The starting design was a helical minibinder of 65 residues, set against an MmcQ/YjbR family DNA-binding protein from an unclassified Streptomyces.

Target: MPTCAHDVSCPAPQAALSFPETVEQATRTATAAFMVGDKPFASLGKDKYVRLHLPAKDADEMLAAHPATKPYTRGAVRIGVRVPLGEIDGQHLNHWVRRAWLARAPKRLAAQVRQPAPRLPAR

Starting design: QLSEEEARLVAKVLRAAINSLADMAPPNSPVGREARRQLRRFIRQFKRRSGNPALVAELERLLDQ

Folding the sequences together gives this model.
Amino acid sequence: MPTCAHDVSCPAPQAALSFPETVEQATRTATAAFMVGDKPFASLGKDKYVRLHLPAKDADEMLAAHPATKPYTRGAVRIGVRVPLGEIDGQHLNHWVRRAWLARAPKRLAAQVRQPAPRLPAR
Amino acid sequence: QLSEEEARLVAKVLRAAINSLADMAPPNSPVGREARRQLRRFIRQFKRRSGNPALVAELERLLDQ
Repeated sequence: MPTCAHDVSCPAPQAALSFPETVEQATRTATAAFMVGDKPFASLGKDKYVRLHLPAKDADEMLAAHPATKPYTRGAVRIGVRVPLGEIDGQHLNHWVRRAWLARAPKRLAAQVRQPAPRLPAR
Repeated sequence: QLSEEEARLVAKVLRAAINSLADMAPPNSPVGREARRQLRRFIRQFKRRSGNPALVAELERLLDQ
């Protein structure tokens, strides 16, 4: 048995980038889930789409910027975007993964890492 | 166990996460050290599942840069 303190219910994932320990704790269609606090900010689906949890404004921006991007919804609720990993390069993926993380992280953690706007738009 | 293609895709997302961390937090900051610790834990899980030592070595090198 793995020596995580508890096999199926590790104390709430504290790390920004943890694999879930059990299949039922990953989203049921995910190959991997990426967590911050207790919340996913990204996941890789078995359909080979990366799913990013983005606020509506950020999601609209990504939809406009990257043609292969599609909405990620659950029922009527907008969650963010999904994009085939073959259709986005690493630099763009880095950018949107960062924005998803910042949006999902607890505010006190996001404040510790976030820089005011001058770094992001300079490029 | 991840297929070869799944391992490459997981590695692509993990690369993006490591690079995002490098953009957001210096490695010697408290939050940077904690995040790197968590990324190393994730890479160890990936190593067990991927069967691709070259990808694991690349991710470890990237994290330690």

The binder's first helix made most of the interface. Its L9 and V13 lay against target L85, its A16 against target L93 and V97, and its M24 among target R98, W101, L102 and V113. Binder K12 hydrogen-bonded to the target backbone, and binder S20 and D23 to target N94. From the second helix, F42 met target L17, F19 and F34.

All structures and effects here came from computation, not experiment. Each candidate was built on the incumbent, the best design so far, and compared with it. Changes always refer to the binder.

## Candidate 1: A25→V

The A25→V variant's predicted affinity sank below the incumbent's. In the loop after the first helix, alanine had only grazed target V113. Valine pressed against it, but binder Q38 lost target A15. The branched side chain may have strained the loop.

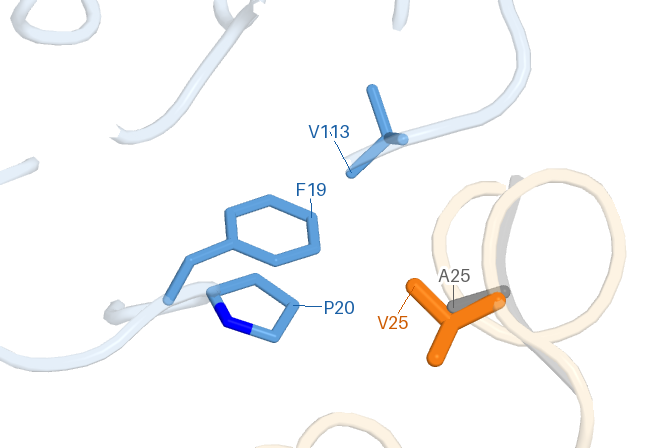
A25→V near target F19, P20 and V113, with the old side chain gray, the new one orange and target residues blue. The close-ups each come from a single predicted structure, whose polar contacts are dashed; a bond that most other predictions lack is treated as absent in the text.

## Candidate 2: R49→W

With R49→W, the modelled grip on the target loosened sharply. Arginine, in the second helix, had brushed target F19 and P20. Tryptophan settled on target T22, and binder L21 gained target L17. These added contacts did not explain the decline.

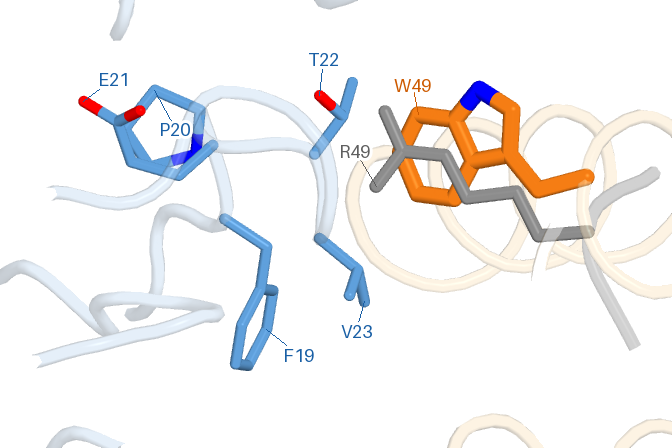
R49→W beside target F19, P20 and T22.

## Candidate 3: K12→Y, L14→T, S20→D

With K12→Y, L14→T and S20→D in the first helix, predicted affinity decreased steeply, and no reliable pose emerged. K12 had hydrogen-bonded to the backbone of target L85 and I88, S20 had bonded to target N94, and L14 had skimmed target F34. Tyrosine cannot reproduce lysine's flexible, charged tip, but no single change could be blamed.

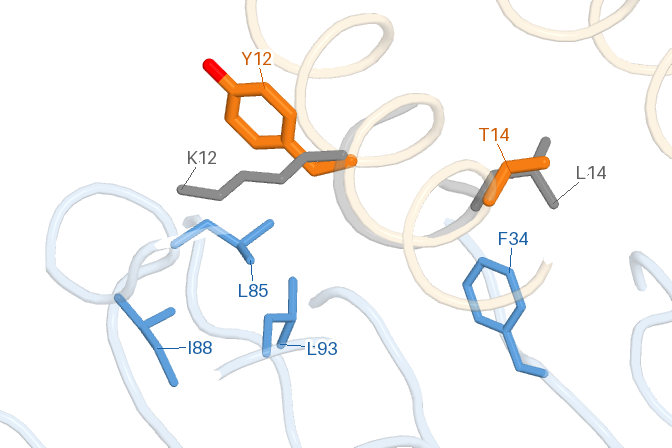
K12→Y and L14→T, laid onto the incumbent's pose, with target F34, L85, I88 and L93.

## Candidate 4: L9→I, V13→M, F42→H

The predicted effect of L9→I, V13→M and F42→H on binding was strongly negative, and the binder's placement became uncertain. L9 had touched target L44, K48 and L85, while V13 and F42 shared target F34. Reshaping this largely nonpolar contact and adding a polar histidine may have spoiled the fit.

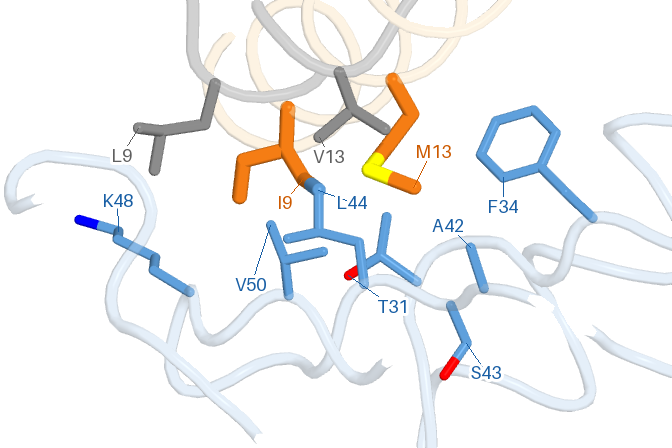
V13→M and L9→I with target F34, L44, K48 and V50.

## Candidate 5: A16→E

The A16→E variant's computed affinity fell far below the incumbent's, with no trustworthy pose. Alanine had sat in the first helix against target L93 and V97. Glutamate probably brought too much bulk and an unpaired charge to this hydrophobic spot.

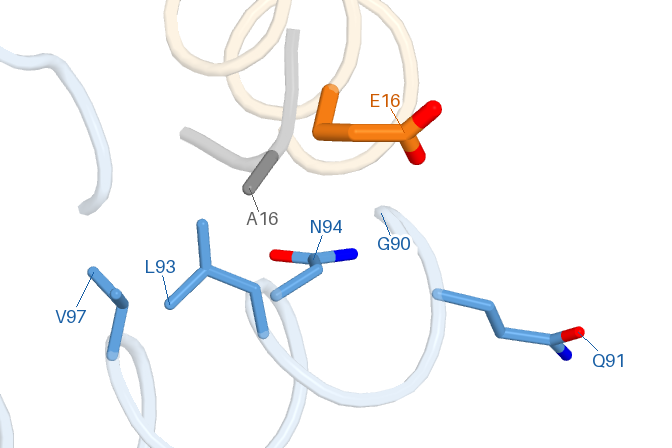
A16→E facing target L93, N94 and V97.

## Candidate 6: E6→Q, L9→I, Q45→L

Under E6→Q, L9→I and Q45→L, the modelled grip weakened greatly, and the binder found no dependable position. E6 had lain at the fringe by target T31 and L44, and Q45 against target F19. L9→I recurred from candidate 4, casting suspicion on a β-branched residue beside target L44 and L85, though it was never tested alone.

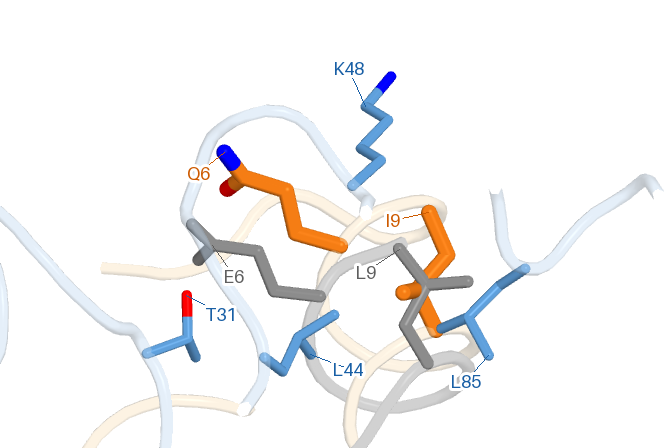
L9→I and E6→Q near target T31, L44, K48 and L85.

## Candidate 7: S20→G, L39→I, F46→N

Given S20→G, L39→I and F46→N, expected affinity dropped heavily. Glycine gave up serine's hydrogen bonds to target N94, and the other two positions lost light contacts with target L17 and F19. The binder shifted, gaining contacts that included target F41 and W101, while its E5 left target K48 and its F42 left target F34. Glycine's weak helix propensity may have contributed.

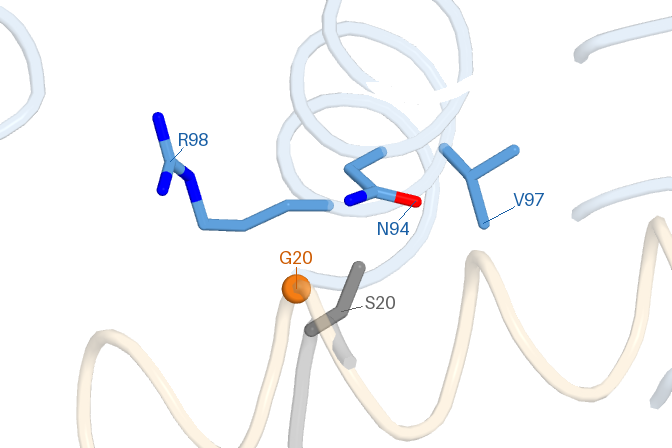
S20→G opposite target N94, V97 and R98.

## Candidate 8: A17→M

The computed effect of A17→M was about neutral. Alanine, in the first helix, had scarcely reached target L17 and V97. Methionine extended to target F34 and F41, but binder A16 lost target V97. There was apparently room here, although gain and loss may have cancelled.

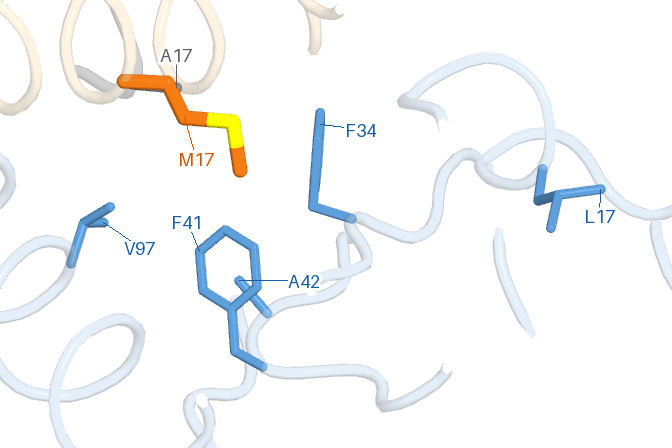
A17→M among target L17, F34, F41 and V97.

## Candidate 9: S20→A

The S20→A variant's predicted affinity rose above the incumbent's. Alanine lost the hydroxyl's hydrogen bonds to target N94 but kept the backbone bond to it and the contact with target R98. Binder P26 also gained target R114. Alanine favors helices and is cheaper to bury than serine, which plausibly outweighed the lost bonds. This candidate became the incumbent.

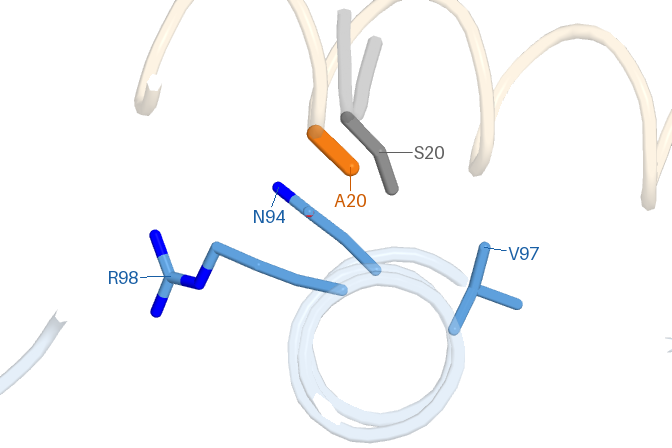
S20→A beside target N94, V97 and R98.

## Candidate 10: F42→I

With F42→I, the predicted grip loosened. Phenylalanine had rested on target L17 and F34, whereas isoleucine met target S18. Farther away, target R114 lost both its contact with binder P26 and a backbone hydrogen bond with binder M24. The β-branched residue may have disturbed how the helices sat.

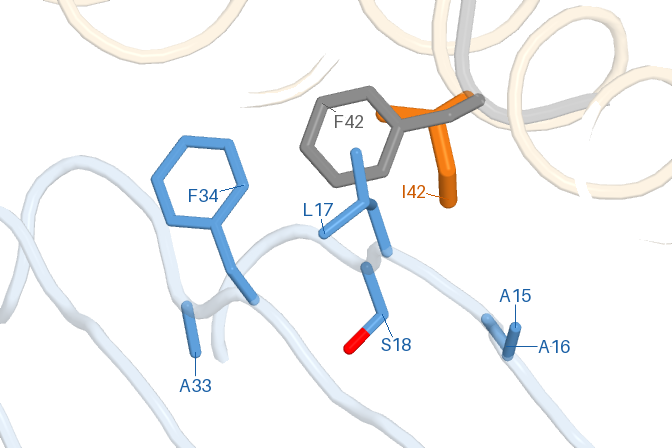
F42→I near target L17, S18 and F34.

## Candidate 11: F42→M

After F42→M, expected affinity stayed put. Methionine also gave up target L17 and F34, merely brushing target M35, while binder V31 gained target V113. Losing the ring was therefore unlikely to explain the isoleucine result by itself.

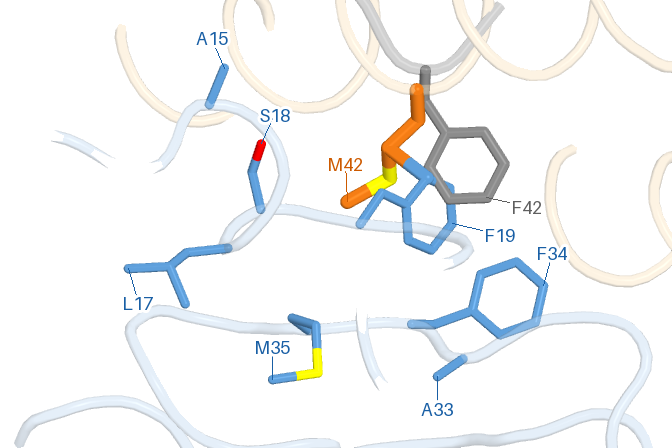
F42→M with target L17, F34 and M35.

## Candidate 12: A17→D, M24→L, A25→G

The modelled effect of A17→D, M24→L and A25→G was severely negative, leaving no credible pose. M24 had nestled among target R98, W101, L102 and V113, which shorter, branched leucine might fit poorly. Aspartate near target V97 and a more flexible loop near target V113 were also possible causes.

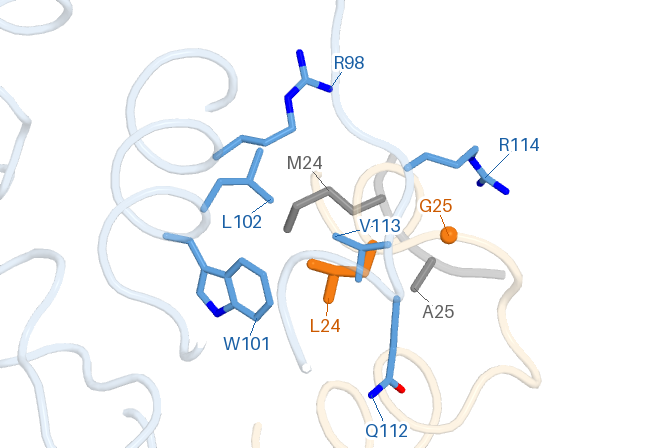
M24→L and A25→G, laid onto the incumbent's pose, with target W101, L102, V113 and R114.

## Candidate 13: M24→E, P26→D, V31→Y

With M24→E, P26→D and V31→Y, predicted affinity sank far below the incumbent's, and the pose was unresolved. Charges replaced the methionine beside target W101 and the proline against target R114, while a large ring replaced the valine touching target L109 and Q112. Nearby target arginines apparently could not compensate for the disrupted nonpolar contacts.

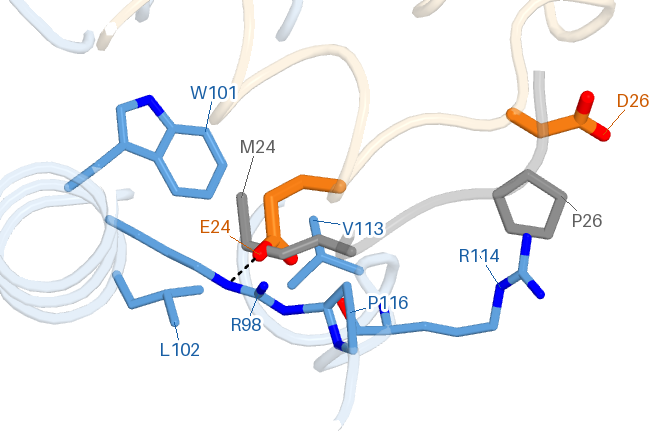
M24→E and P26→D near target R98, W101, V113 and R114.

## Candidate 14: A20→K, M24→I, R49→F

Under A20→K, M24→I and R49→F, the computed grip slackened drastically, again without a convincing pose. Lysine put a long, positive side chain where alanine had met target R98. Isoleucine altered the shape facing target W101, and phenylalanine replaced an arginine resting on target F19. Their separate costs remained unknown.

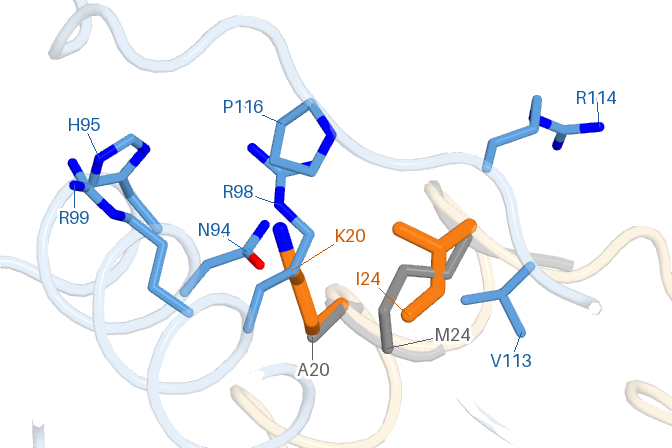
M24→I and A20→K, laid onto the incumbent's pose, with target N94, R98, V113 and R114.

## Candidate 15: L2→P, L9→K, E34→D

With L2→P, L9→K and E34→D, predicted affinity decreased greatly. Position 2 lost a faint contact with target T31, and position 34 had no stable contact before or after. Lysine kept target K48 and L85 but lost target L44, which binder V13 picked up. Binder E5 also left target K48. Repulsion between the two lysines was a plausible, unisolated cause.

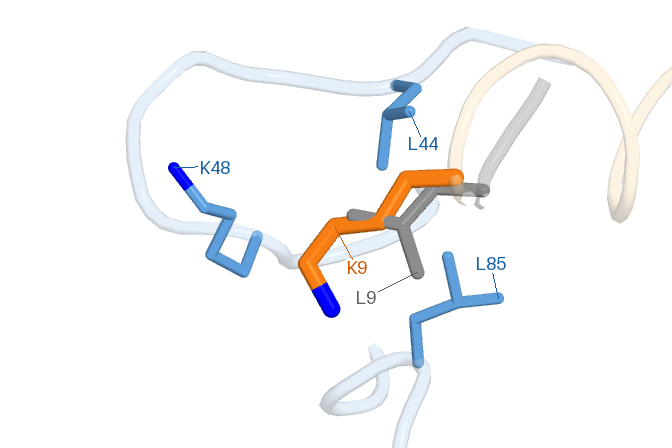
L9→K beside target L44, K48 and L85.

## Candidate 16: V13→L, A17→V, L55→D

The predicted effect of V13→L, A17→V and L55→D was positive. Leucine kept target F34 and V50 and exchanged target L85 for S43 and L44. Valine engaged target L17 and F34, where alanine had only grazed target V97. Position 55, in the third helix, stayed clear of the target.

Binder A20 gained target V97 and binder L21 gained target L17 and W101, although binder K12 lost target L93 and binder V31 lost target L109. Fuller hydrophobic packing probably helped, but the credit could not be divided. All three changes passed into the new incumbent.

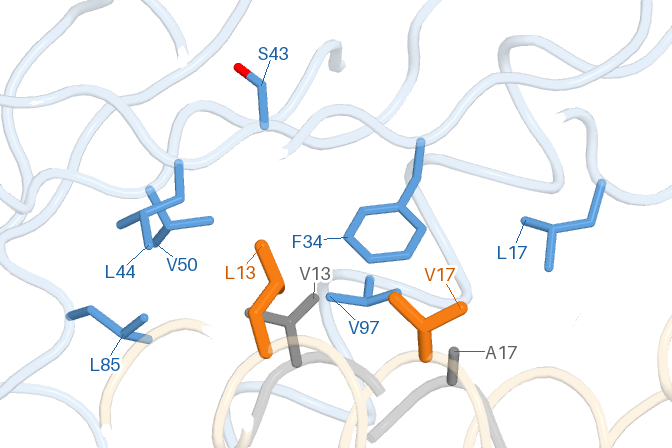
V13→L and A17→V with target L17, F34, S43, L44 and V50.

## Candidate 17: L13→A

The L13→A variant's modelled affinity fell far below the incumbent's. Alanine retained target F34 but lost target S43, L44 and V50. The pose moved, and binder E34 lost its hold on target A15 and A16. Leucine's bulk seemed to seat the helix against the target's strands.

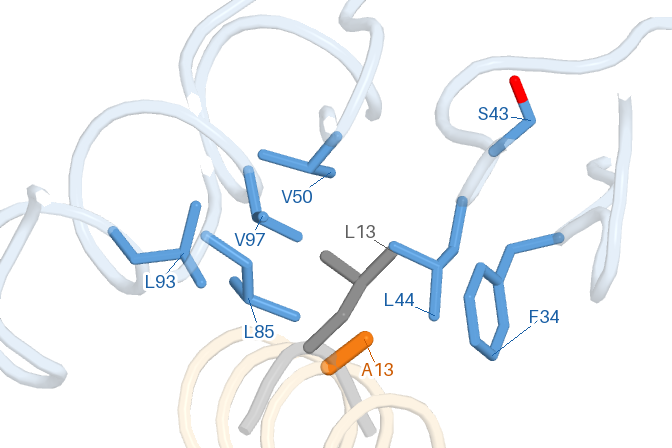
L13→A facing target F34, S43, L44 and V50.

## Candidate 18: F42→A

With F42→A, the predicted grip neither tightened nor loosened appreciably. Alanine kept target F19 and lost target F34. Binder V31 regained target L109, while binder E34 let go of target A16. As with methionine, the ring appeared dispensable, and F42 stayed in the incumbent.

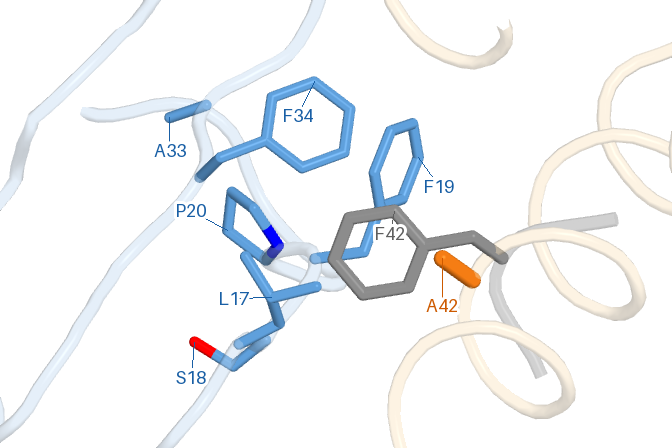
F42→A near target L17, F19 and F34.

## Candidate 19: A25→L

After A25→L, expected affinity was essentially unchanged. Alanine had skimmed target V113 and R114, whereas leucine reached target W101. Binder V31 gained target L109, and binder E34 lost packing against target A16. Leucine may have suited the loop better than valine, though the incumbents differed. The change was not kept.

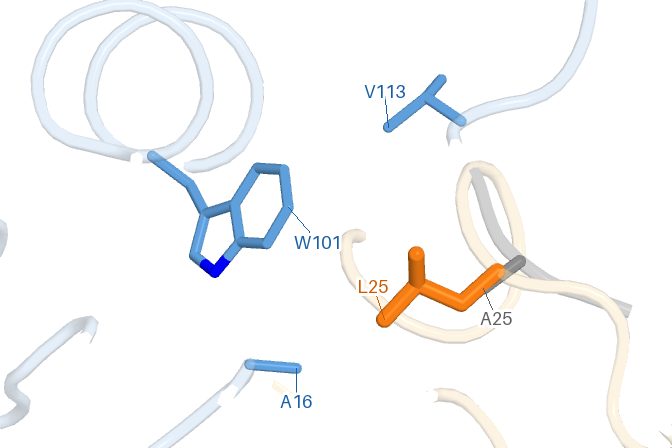
A25→L with target A16, W101 and V113.

## What the target wanted

The best design was candidate 16, carrying V13→L, A17→V, S20→A and L55→D. It was predicted to bind far better than the start, with a confidently modelled interface.

Final design: QLSEEEARLVAKLLRAVINALADMAPPNSPVGREARRQLRRFIRQFKRRSGNPADVAELERLLDQ

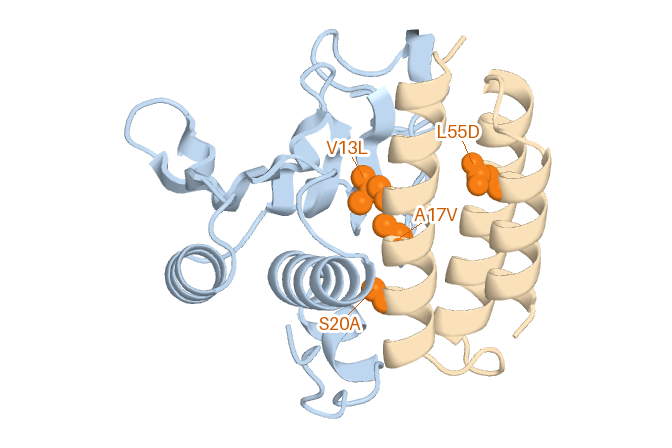
The final complex, with the target pale blue, the binder pale orange and side chains that differ from the start as orange spheres.

The predictions favored a first helix with nonpolar side chains sized to each site. Binder position 13 needed bulk, with leucine reaching target F34, S43, L44 and V50. Position 17 accommodated valine or methionine near target F34. Alanine suited position 16, against target L93, and position 20, against target V97 and R98.

The predictions also supported keeping binder L9 by target K48 and L85, K12 bonded to the target backbone, and M24 by target W101 and L102, although these were only ever changed alongside other residues. Binder position 42 tolerated methionine or alanine, and extra contact from position 25 brought no predicted gain.

The changes to avoid, by these computations, were glutamate at binder position 16, alanine at 13, tryptophan at 49, valine at 25 and isoleucine at 42. More tentatively, the predictions disfavored any new charge along the binding face of the first helix.